Target: phosphoglycerate mutase from Pseudonocardiaceae.

Target sequence: MVEIRLIRHGQTIGYHADLGLTDLGRQQAAAKAAELAGTLRPGEPVRIVHAPLVRAAETAGEIARGLVAAGFGLAGTDPTVDRRFDNFRLWCGNRALDPTEAYAVYAEALEGDRSSRPPWFDEMDQFWKILAAGEDPITYWLTQPTQHWEPAALAVRRFWHGMVGSARDAVPGLRLLVATHSGCIRAVAAAAFGYDPGEPENTEDVRIVLPVGGERGRLTYRGRTVEVVAPTTAAPPWVSDVTSHHQAEEPTPARL

Starting minibinder sequence: MTKEAFAERLYWLKVRLEVLLANPKTANENFEKQRKQFEELAKSGDQELIDKLEFVKKYLKERQ

This is the structural model for those sequences.
Amino acid sequence: MVEIRLIRHGQTIGYHADLGLTDLGRQQAAAKAAELAGTLRPGEPVRIVHAPLVRAAETAGEIARGLVAAGFGLAGTDPTVDRRFDNFRLWCGNRALDPTEAYAVYAEALEGDRSSRPPWFDEMDQFWKILAAGEDPITYWLTQPTQHWEPAALAVRRFWHGMVGSARDAVPGLRLLVATHSGCIRAVAAAAFGYDPGEPENTEDVRIVLPVGGERGRLTYRGRTVEVVAPTTAAPPWVSDVTSHHQAEEPTPARL
Amino acid sequence: MTKEAFAERLYWLKVRLEVLLANPKTANENFEKQRKQFEELAKSGDQELIDKLEFVKKYLKERQ
Repeated sequence: MVEIRLIRHGQTIGYHADLGLTDLGRQQAAAKAAELAGTLRPGEPVRIVHAPLVRAAETAGEIARGLVAAGFGLAGTDPTVDRRFDNFRLWCGNRALDPTEAYAVYAEALEGDRSSRPPWFDEMDQFWKILAAGEDPITYWLTQPTQHWEPAALAVRRFWHGMVGSARDAVPGLRLLVATHSGCIRAVAAAAFGYDPGEPENTEDVRIVLPVGGERGRLTYRGRTVEVVAPTTAAPPWVSDVTSHHQAEEPTPARL
Repeated sequence: MTKEAFAERLYWLKVRLEVLLANPKTANENFEKQRKQFEELAKSGDQELIDKLEFVKKYLKERQ
């Protein structure tokens, strides 16, 4: 079995630039390391990966430091970046940008002529205004039929490719720790439960247990456990239900 | 746009078509909002996108 923890990064200084953790955010990550150390058995193999932004990298770094101080060994290159666990992104012209990266381009467009605003501007503006008001922009992302945001279903599929891929290559008993972002963690949990379970706290996790090389396992969040299956690449389940006679025709996989 | 970026964008749009079908009550409205994007990228000649787009159009037409 492989245990995967999808961990929301610690408190960040801000979302308008790639600023990293506050002092409280570092304390949260250190406390998470102590919690995780209390659940590990001596000699249990541990891997730590993270999303590319500084707030995720620093969370992974604090967790790694705490586990090493508690006597647990890590892979010599850990913490390492794994972009399969990146945040959800906005399509900005010719590439996908995470919301913090997209803010820089959005802020330039906000200062410019209204008539020159790119097609994605309104969706970033909506997202940012909700975030800046201290409200819940992830509900917007999960529920609205956006044109330019990475679909939540795609983010969930991407995270499952990361988890299944990591479980396929795993030594049995591996604990995989993933420092990442609340939106994608929440989307994974929502897909598993069939409803949105709400925003995770900083360093709160979703726990997934998979067999080595398996695609079927269990997901636990806030004391609730459900059976889960990795999405297939042959056809999405809901498309297969609608078009069952297409079972003989396999869709071409995207290169993503 | 690079070849890799183009392939990623096509994949995003294919997933959007799948999501439309999962929400039949709003599917027609949401398709019409995004029609221009789907049709513009279908001009690339990507046969999977063309086939998905034609399937969705037929599905929506049959449902009104």

All structures and binding outcomes described here are predictions from a computed model of the interface, not measurements.

## Arg16 to Met, Gln34 to Ser

If Arg16 to Met and Gln34 to Ser are introduced into the starting binder, binding to the target is predicted to improve. Arg16, on the binder's first helix, hydrogen bonds to the backbone of target Thr146, Gln147 and Trp149 and lies against Gln147 and Pro151. Methionine keeps only the packing against Gln147. On the second helix, Gln34 also rests on target Gln147, while the shorter serine just grazes Thr146 and Gln147.

Binder Arg9 gains a hydrogen bond to the backbone of target Gln147, which may offset the lost bonds, and methionine may be easier to bury than a charged arginine. Neither substitution can be credited separately, and both are carried forward.

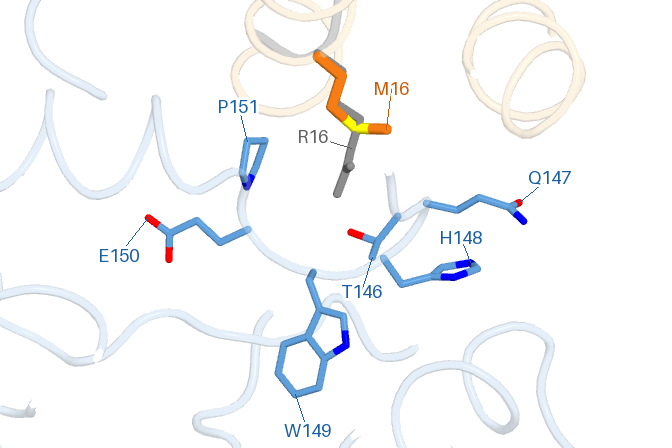
Arg16 to Met beside target residues Thr146 to Pro151, with the old side chain in gray, the new one in orange and the target's residues in blue. In every panel, a dashed line is a polar contact in that particular model; the text counts only contacts that most of the models share.

## Arg9 to Val, Tyr11 to Leu, Asn30 to Trp

Against the best design so far, the variant with Arg9 to Val, Tyr11 to Leu and Asn30 to Trp loses heavily on predicted affinity. It cannot be placed reliably on the target, so only the old contacts offer clues. On the first helix, Arg9 lies against target Trp91 and bonds to the Gln147 backbone. Tyr11 touches target Leu154, Arg157 and the stretch from Ala235 to Trp238, and hydrogen bonds to Arg157 and the Ala234 backbone. Asn30, on the second helix, meets target Pro145.

Valine and leucine side chains cannot form those hydrogen bonds, and tryptophan may be too bulky beside Pro145. Any of these could contribute, and none is kept.

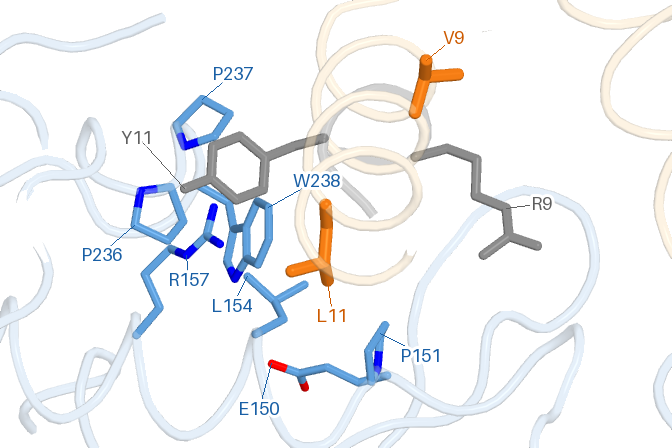
Tyr11 to Leu and Arg9 to Val, overlaid on the earlier design's pose, with target Leu154, Arg157 and Trp238 among the residues drawn.

## Asn30 to Asp

Within the binder, the Asn30 to Asp change increases its predicted affinity for the target. Both side chains sit against target Pro145, and aspartate adds a negative charge at nearly the same size. Elsewhere, binder Val15 gains contact with target Ala153, and binder Met16 with target Pro151. Binder Tyr11 leaves target Ala235, and binder Gln37 loses its hydrogen bond to the backbone of target Gln147.

The first helix may be seating more snugly, though the contact at position 30 does not itself explain the gain. Asp30 joins the best design so far.

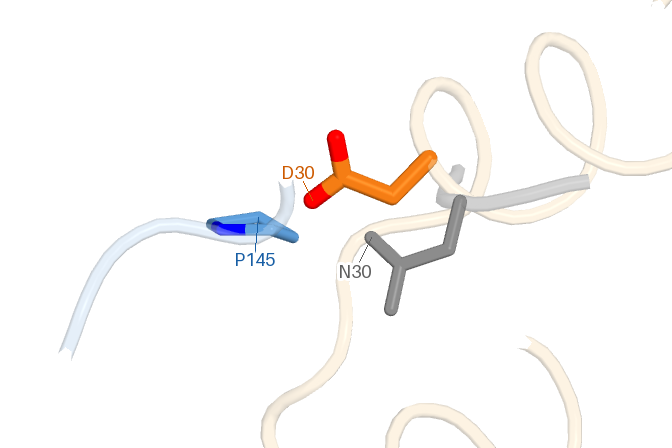
Asn30 to Asp beside target Pro145, with the old binder overlaid on the new pose.

## Tyr11 to Ala

Our model estimates that Tyr11 to Ala diminishes binding. In the best design so far, the tyrosine lies against target Leu154, which alanine can hardly reach. The binder shifts: its Met1 and Trp12 gain contact with target Trp91 and Pro151, respectively, while its Val15, Met16 and Gln37 come away from Ala153, Pro151 and Gln147. The large ring probably covers the hydrophobic leucine and helps hold the helix in place. Tyr11 stays.

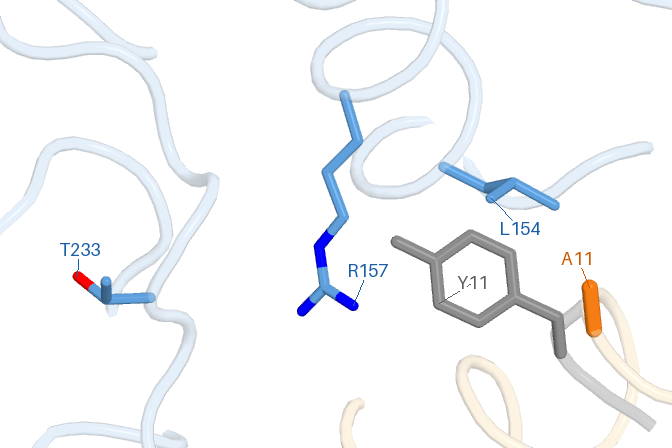
Tyr11 to Ala with target Leu154, Arg157 and Thr233.

## Arg9 to Ile, Phe55 to Tyr

With Arg9 to Ile and Phe55 to Tyr, the variant is predicted to rank far below the best design so far as a binder. No dependable bound arrangement emerges. Isoleucine lacks the reach and hydrogen-bond donors that let Arg9 lie along target Trp91 while bonding to the Gln147 backbone. Phe55, on the third helix, has no consistent contact with the target, although an added hydroxyl could disturb the binder's own packing.

Both variants with a branched hydrophobic residue at position 9 fare badly, which suggests that the arginine matters, but neither isolates it. Both substitutions are dropped.

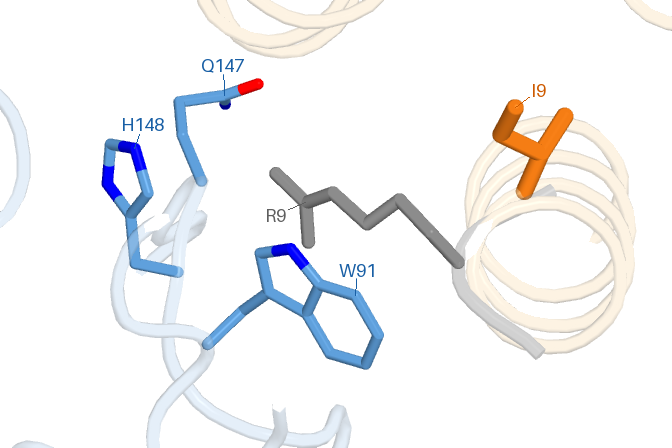
Arg9 to Ile, overlaid on the earlier design's pose, with target Trp91, Gln147 and His148.

## Trp12 to Met, Met16 to Gln, Asp30 to His

Following Trp12 to Met, Met16 to Gln and Asp30 to His, the modelled complex shows severely impaired binding, and the binder's position becomes uncertain. Trp12 lies at the center of the interface, touching target Arg89, Leu90, Trp91, Ala96, Trp149, Glu150 and Leu154. A slender methionine is unlikely to fill the space of that broad ring.

Glutamine also puts a polar group where Met16 meets target Gln147 and Pro151, and histidine replaces the small acid beside Pro145. Losing the tryptophan is a plausible cause, but the effects cannot be separated. The variant is set aside.

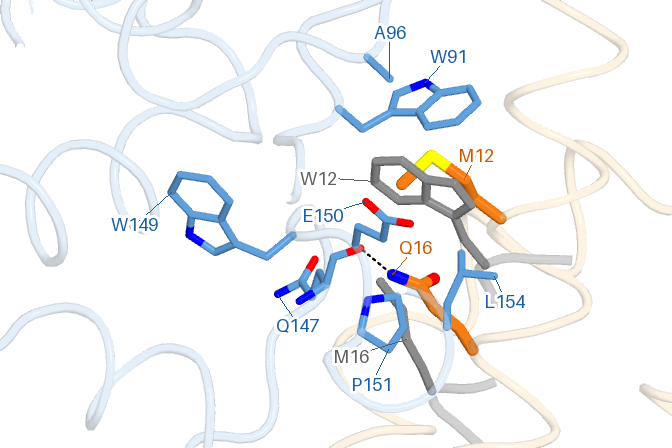
Trp12 to Met and Met16 to Gln with target residues including Trp91, Gln147, Trp149, Pro151 and Leu154.

## Glu8 to Lys, Glu18 to Arg

If Glu8 to Lys and Glu18 to Arg are introduced, binding is expected to weaken sharply. These first-helix glutamates form salt bridges, Glu8 with target Arg89 and Glu18 with target Arg157, and Glu8 also leans on Trp91. Reversing both charges would set positive side chains opposite the target's arginines. That repulsion may be why the model finds no convincing placement, though the share of each substitution is unknown. Both glutamates are retained.

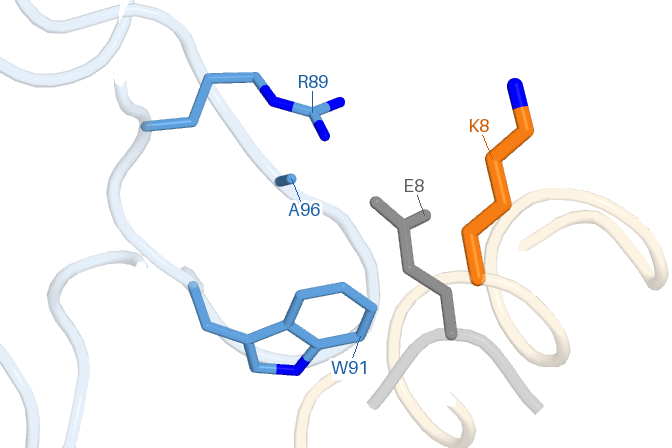
Glu8 to Lys, overlaid on the earlier design's pose, with target Arg89, Trp91 and Ala96.

## Ile50 to Leu

Against the best design so far, the Ile50 to Leu variant roughly ties on predicted affinity. Position 50 is on the binder's third helix, and neither side chain makes lasting contact with the target. The binder's placement shifts, but exchanging hydrophobic residues of equal size away from the interface appears to matter little. The substitution is not adopted from this variant.

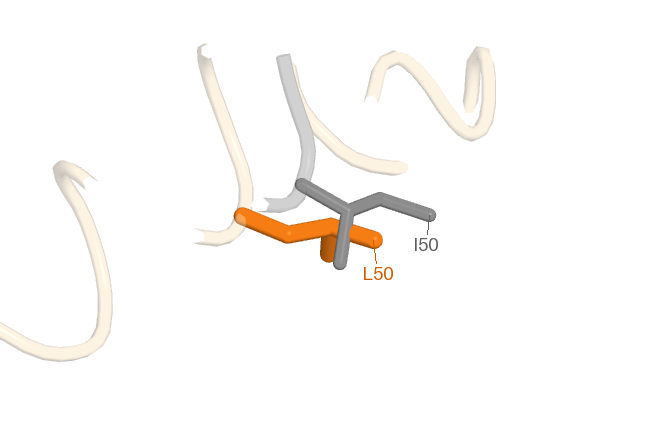
Ile50 to Leu, with the old binder overlaid on the new pose and no target residue near enough to draw.

## Asp30 to Ile

Within the binder, the Asp30 to Ile change greatly decreases its computed affinity for the target. Isoleucine keeps the contact with target Pro145 and adds one with Thr146, while binder Lys33 gains a backbone hydrogen bond to target Gln147.

These added contacts do not explain the loss. The position may prefer a small polar side chain, especially an acidic one, to a bulky or hydrophobic one, which would also fit the results with asparagine, tryptophan and histidine. Asp30 stays.

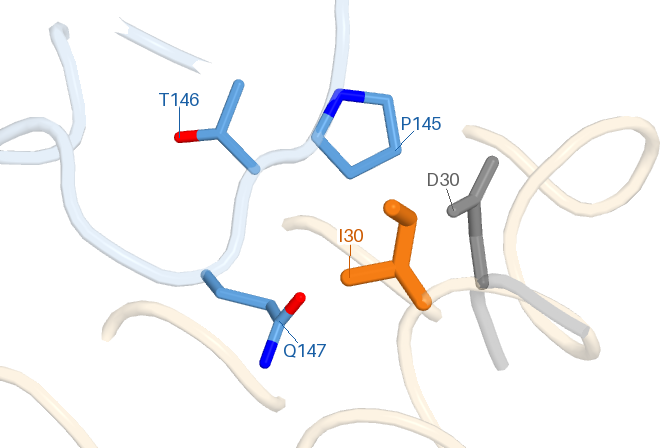
Asp30 to Ile with target Pro145, Thr146 and Gln147, the old binder overlaid on the new pose.

## Lys58 to Arg

Our model estimates that Lys58 to Arg leaves binding about the same. Neither residue holds a contact with the target from this third-helix position. Both are long and positively charged, so the binder's surface probably changes little. The best design so far keeps Lys58.

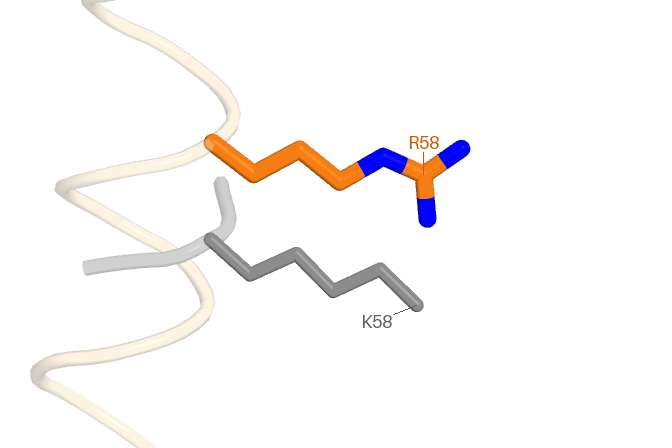
Lys58 to Arg, with the old binder overlaid on the new pose and no target residue within drawing range.

## Ile50 to Leu, Lys58 to Arg

With Ile50 to Leu and Lys58 to Arg together, the variant is predicted to rank alongside the best design so far. The binder shifts, as it does with Leu50 alone, but neither third-helix position engages the target consistently. Combining these conservative substitutions reveals no joint benefit, and the variant is not kept.

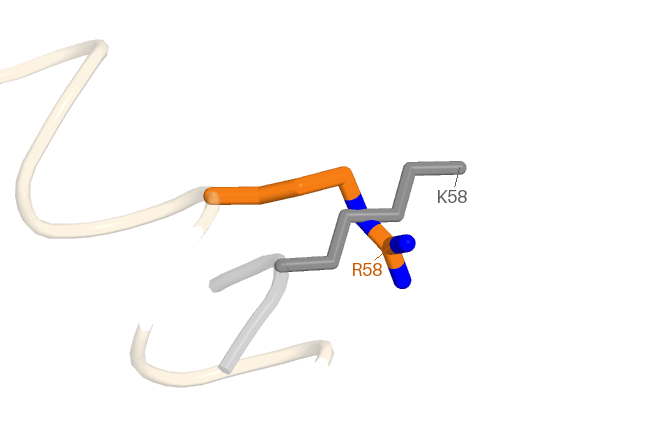
Lys58 to Arg in the paired variant, with the old binder overlaid on the new pose and no target residue close enough to show.

## Asn28 to Ser, Leu49 to Ala, Ile50 to Leu

Following Asn28 to Ser, Leu49 to Ala and Ile50 to Leu, the modelled complex shows improved binding. Position 28 is on the binder's second helix, and positions 49 and 50 are on its third. None has a stable target contact before or after, so the contacts leave the gain unexplained.

An indirect effect on how the binder's helices fit together is possible. Leu50 alone makes little difference, which points toward Ser28, Ala49 or the combination. All three are carried forward.

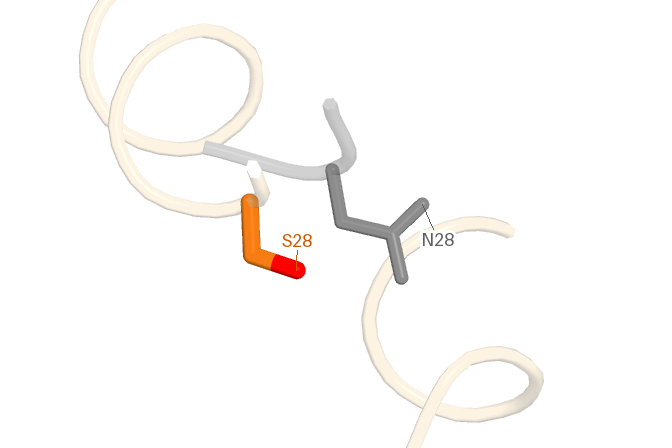
Asn28 to Ser, with no target residue near enough to draw.

## Met1 to Thr, Glu8 to Pro

If Met1 to Thr and Glu8 to Pro are introduced, binding is predicted to become much weaker, with no trustworthy placement of the binder. Met1, in the loop at the start of the chain, only brushes target Trp91, Gly93 and Asn94. Glu8 pairs with target Arg89 and, in the best design so far, rests against both Trp91 and Trp238.

Proline cannot form the salt bridge and lacks the backbone hydrogen-bond donor that a helix relies on. It is the likelier cause, though it is not tested alone. Neither substitution is kept.

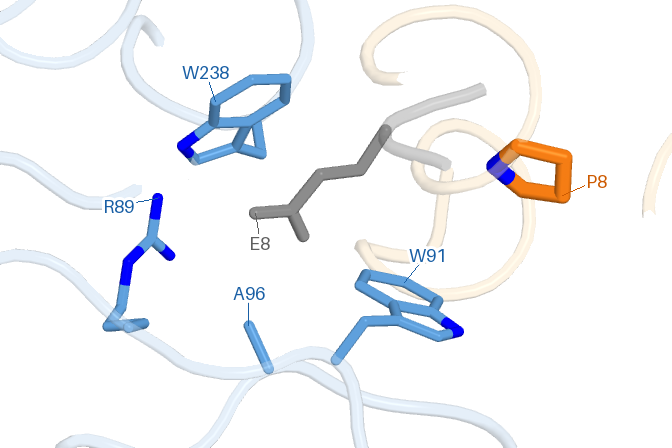
Glu8 to Pro, overlaid on the earlier design's pose, with target Arg89, Trp91, Ala96 and Trp238.

## Glu8 to Asp

Against the best design so far, the Glu8 to Asp variant loses on predicted affinity. Aspartate preserves the salt bridge to target Arg89 but, being one carbon shorter, gives up the packing against Trp91 and Trp238. Binder Trp12 gains a hydrogen bond to the backbone of target Trp149 and a contact with Pro151, apparently without making up the difference. This suggests that position 8 needs length as well as charge. Glu8 stays.

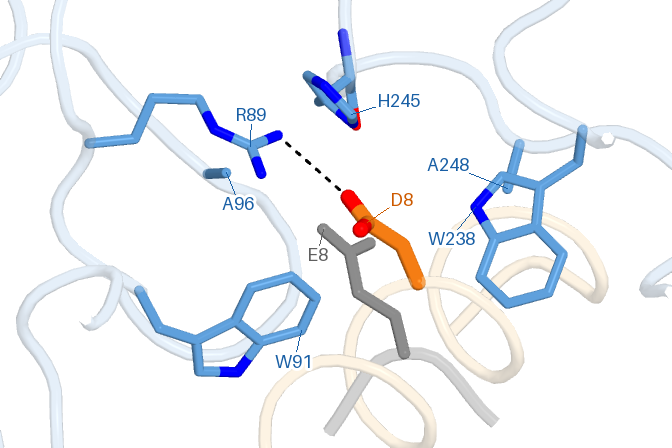
Glu8 to Asp with target residues including Arg89, Trp91 and Trp238.

## Glu8 to Met, Val19 to Trp, Asp30 to Ile

Within the binder, the combination of Glu8 to Met, Val19 to Trp and Asp30 to Ile steeply decreases its predicted affinity. Methionine keeps the packing against target Trp91 and Trp238 but loses the salt bridge to Arg89. The binder also shifts. On its first helix, Val19 only skims target Ala153, and the larger Trp19 skims Leu142 and Gln144 instead. Ile30 trades packing against target Pro145 for glancing contact with Pro145, Thr146 and Gln147.

Ile30 alone is already very damaging in an earlier variant, so the cost of the other two substitutions is unclear. None is kept.

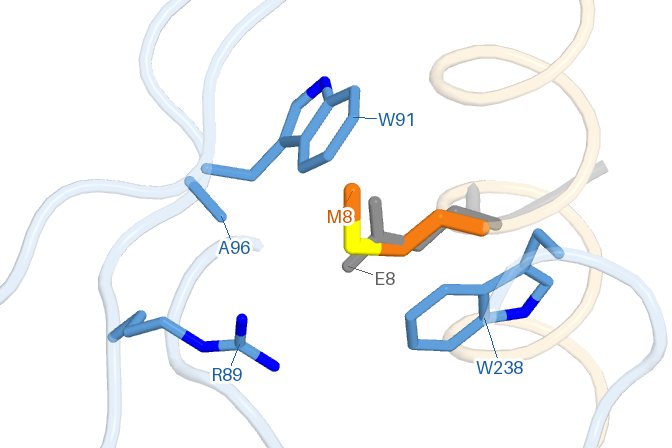
Glu8 to Met with target Arg89, Trp91, Ala96 and Trp238.

## The final design and what the target favors

The best design overall carries Arg16 to Met, Asn28 to Ser, Asn30 to Asp, Gln34 to Ser, Leu49 to Ala and Ile50 to Leu. It is predicted to bind far better than the starting design, and its interface is modelled with confidence.

Final sequence: MTKEAFAERLYWLKVMLEVLLANPKTASEDFEKSRKQFEELAKSGDQEALDKLEFVKKYLKERQ

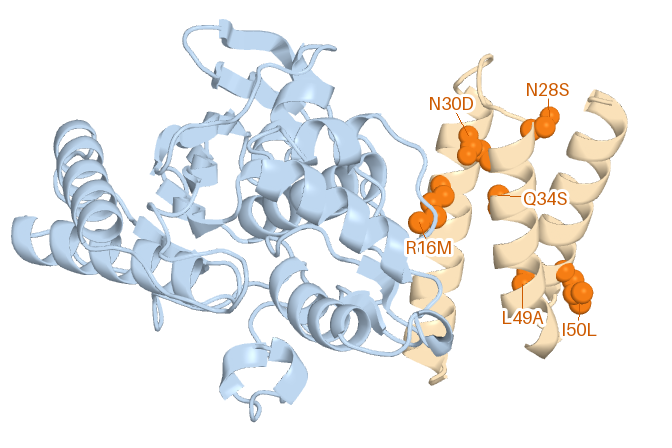
The whole final complex, with the target in pale blue, the binder in pale orange and the side chains that differ from the start as orange spheres.

The predictions favor a first helix with an aromatic and hydrophobic center flanked by acidic residues. Binder Trp12 spans the surface between target Trp91 and Leu154, and binder Tyr11 lays a large ring against target Leu154, Pro236, Pro237 and Trp238. Binder Val15 and Met16 add nonpolar packing around target Pro151. On the flanks, binder Glu8 and Glu18 pair with target Arg89 and Arg157, and Glu8 is long enough to reach Trp91 and Trp238 too. Binder Arg9 links target Trp91 to the Gln147 backbone. On the second helix, the predictions favor a small acidic Asp30 beside target Pro145, with binder Lys33 and Gln37 resting on target Gln147.

Single substitutions argue against shortening Glu8, cutting Tyr11 down to alanine or placing isoleucine at position 30. Combined substitutions argue, less directly, against reversing the acidic charges, putting proline in the first helix, replacing Trp12 or exchanging Arg9 for a branched hydrophobic residue. Extra contacts do not guarantee better predicted binding, and positions outside the interface are worth varying while these central side chains stay in place.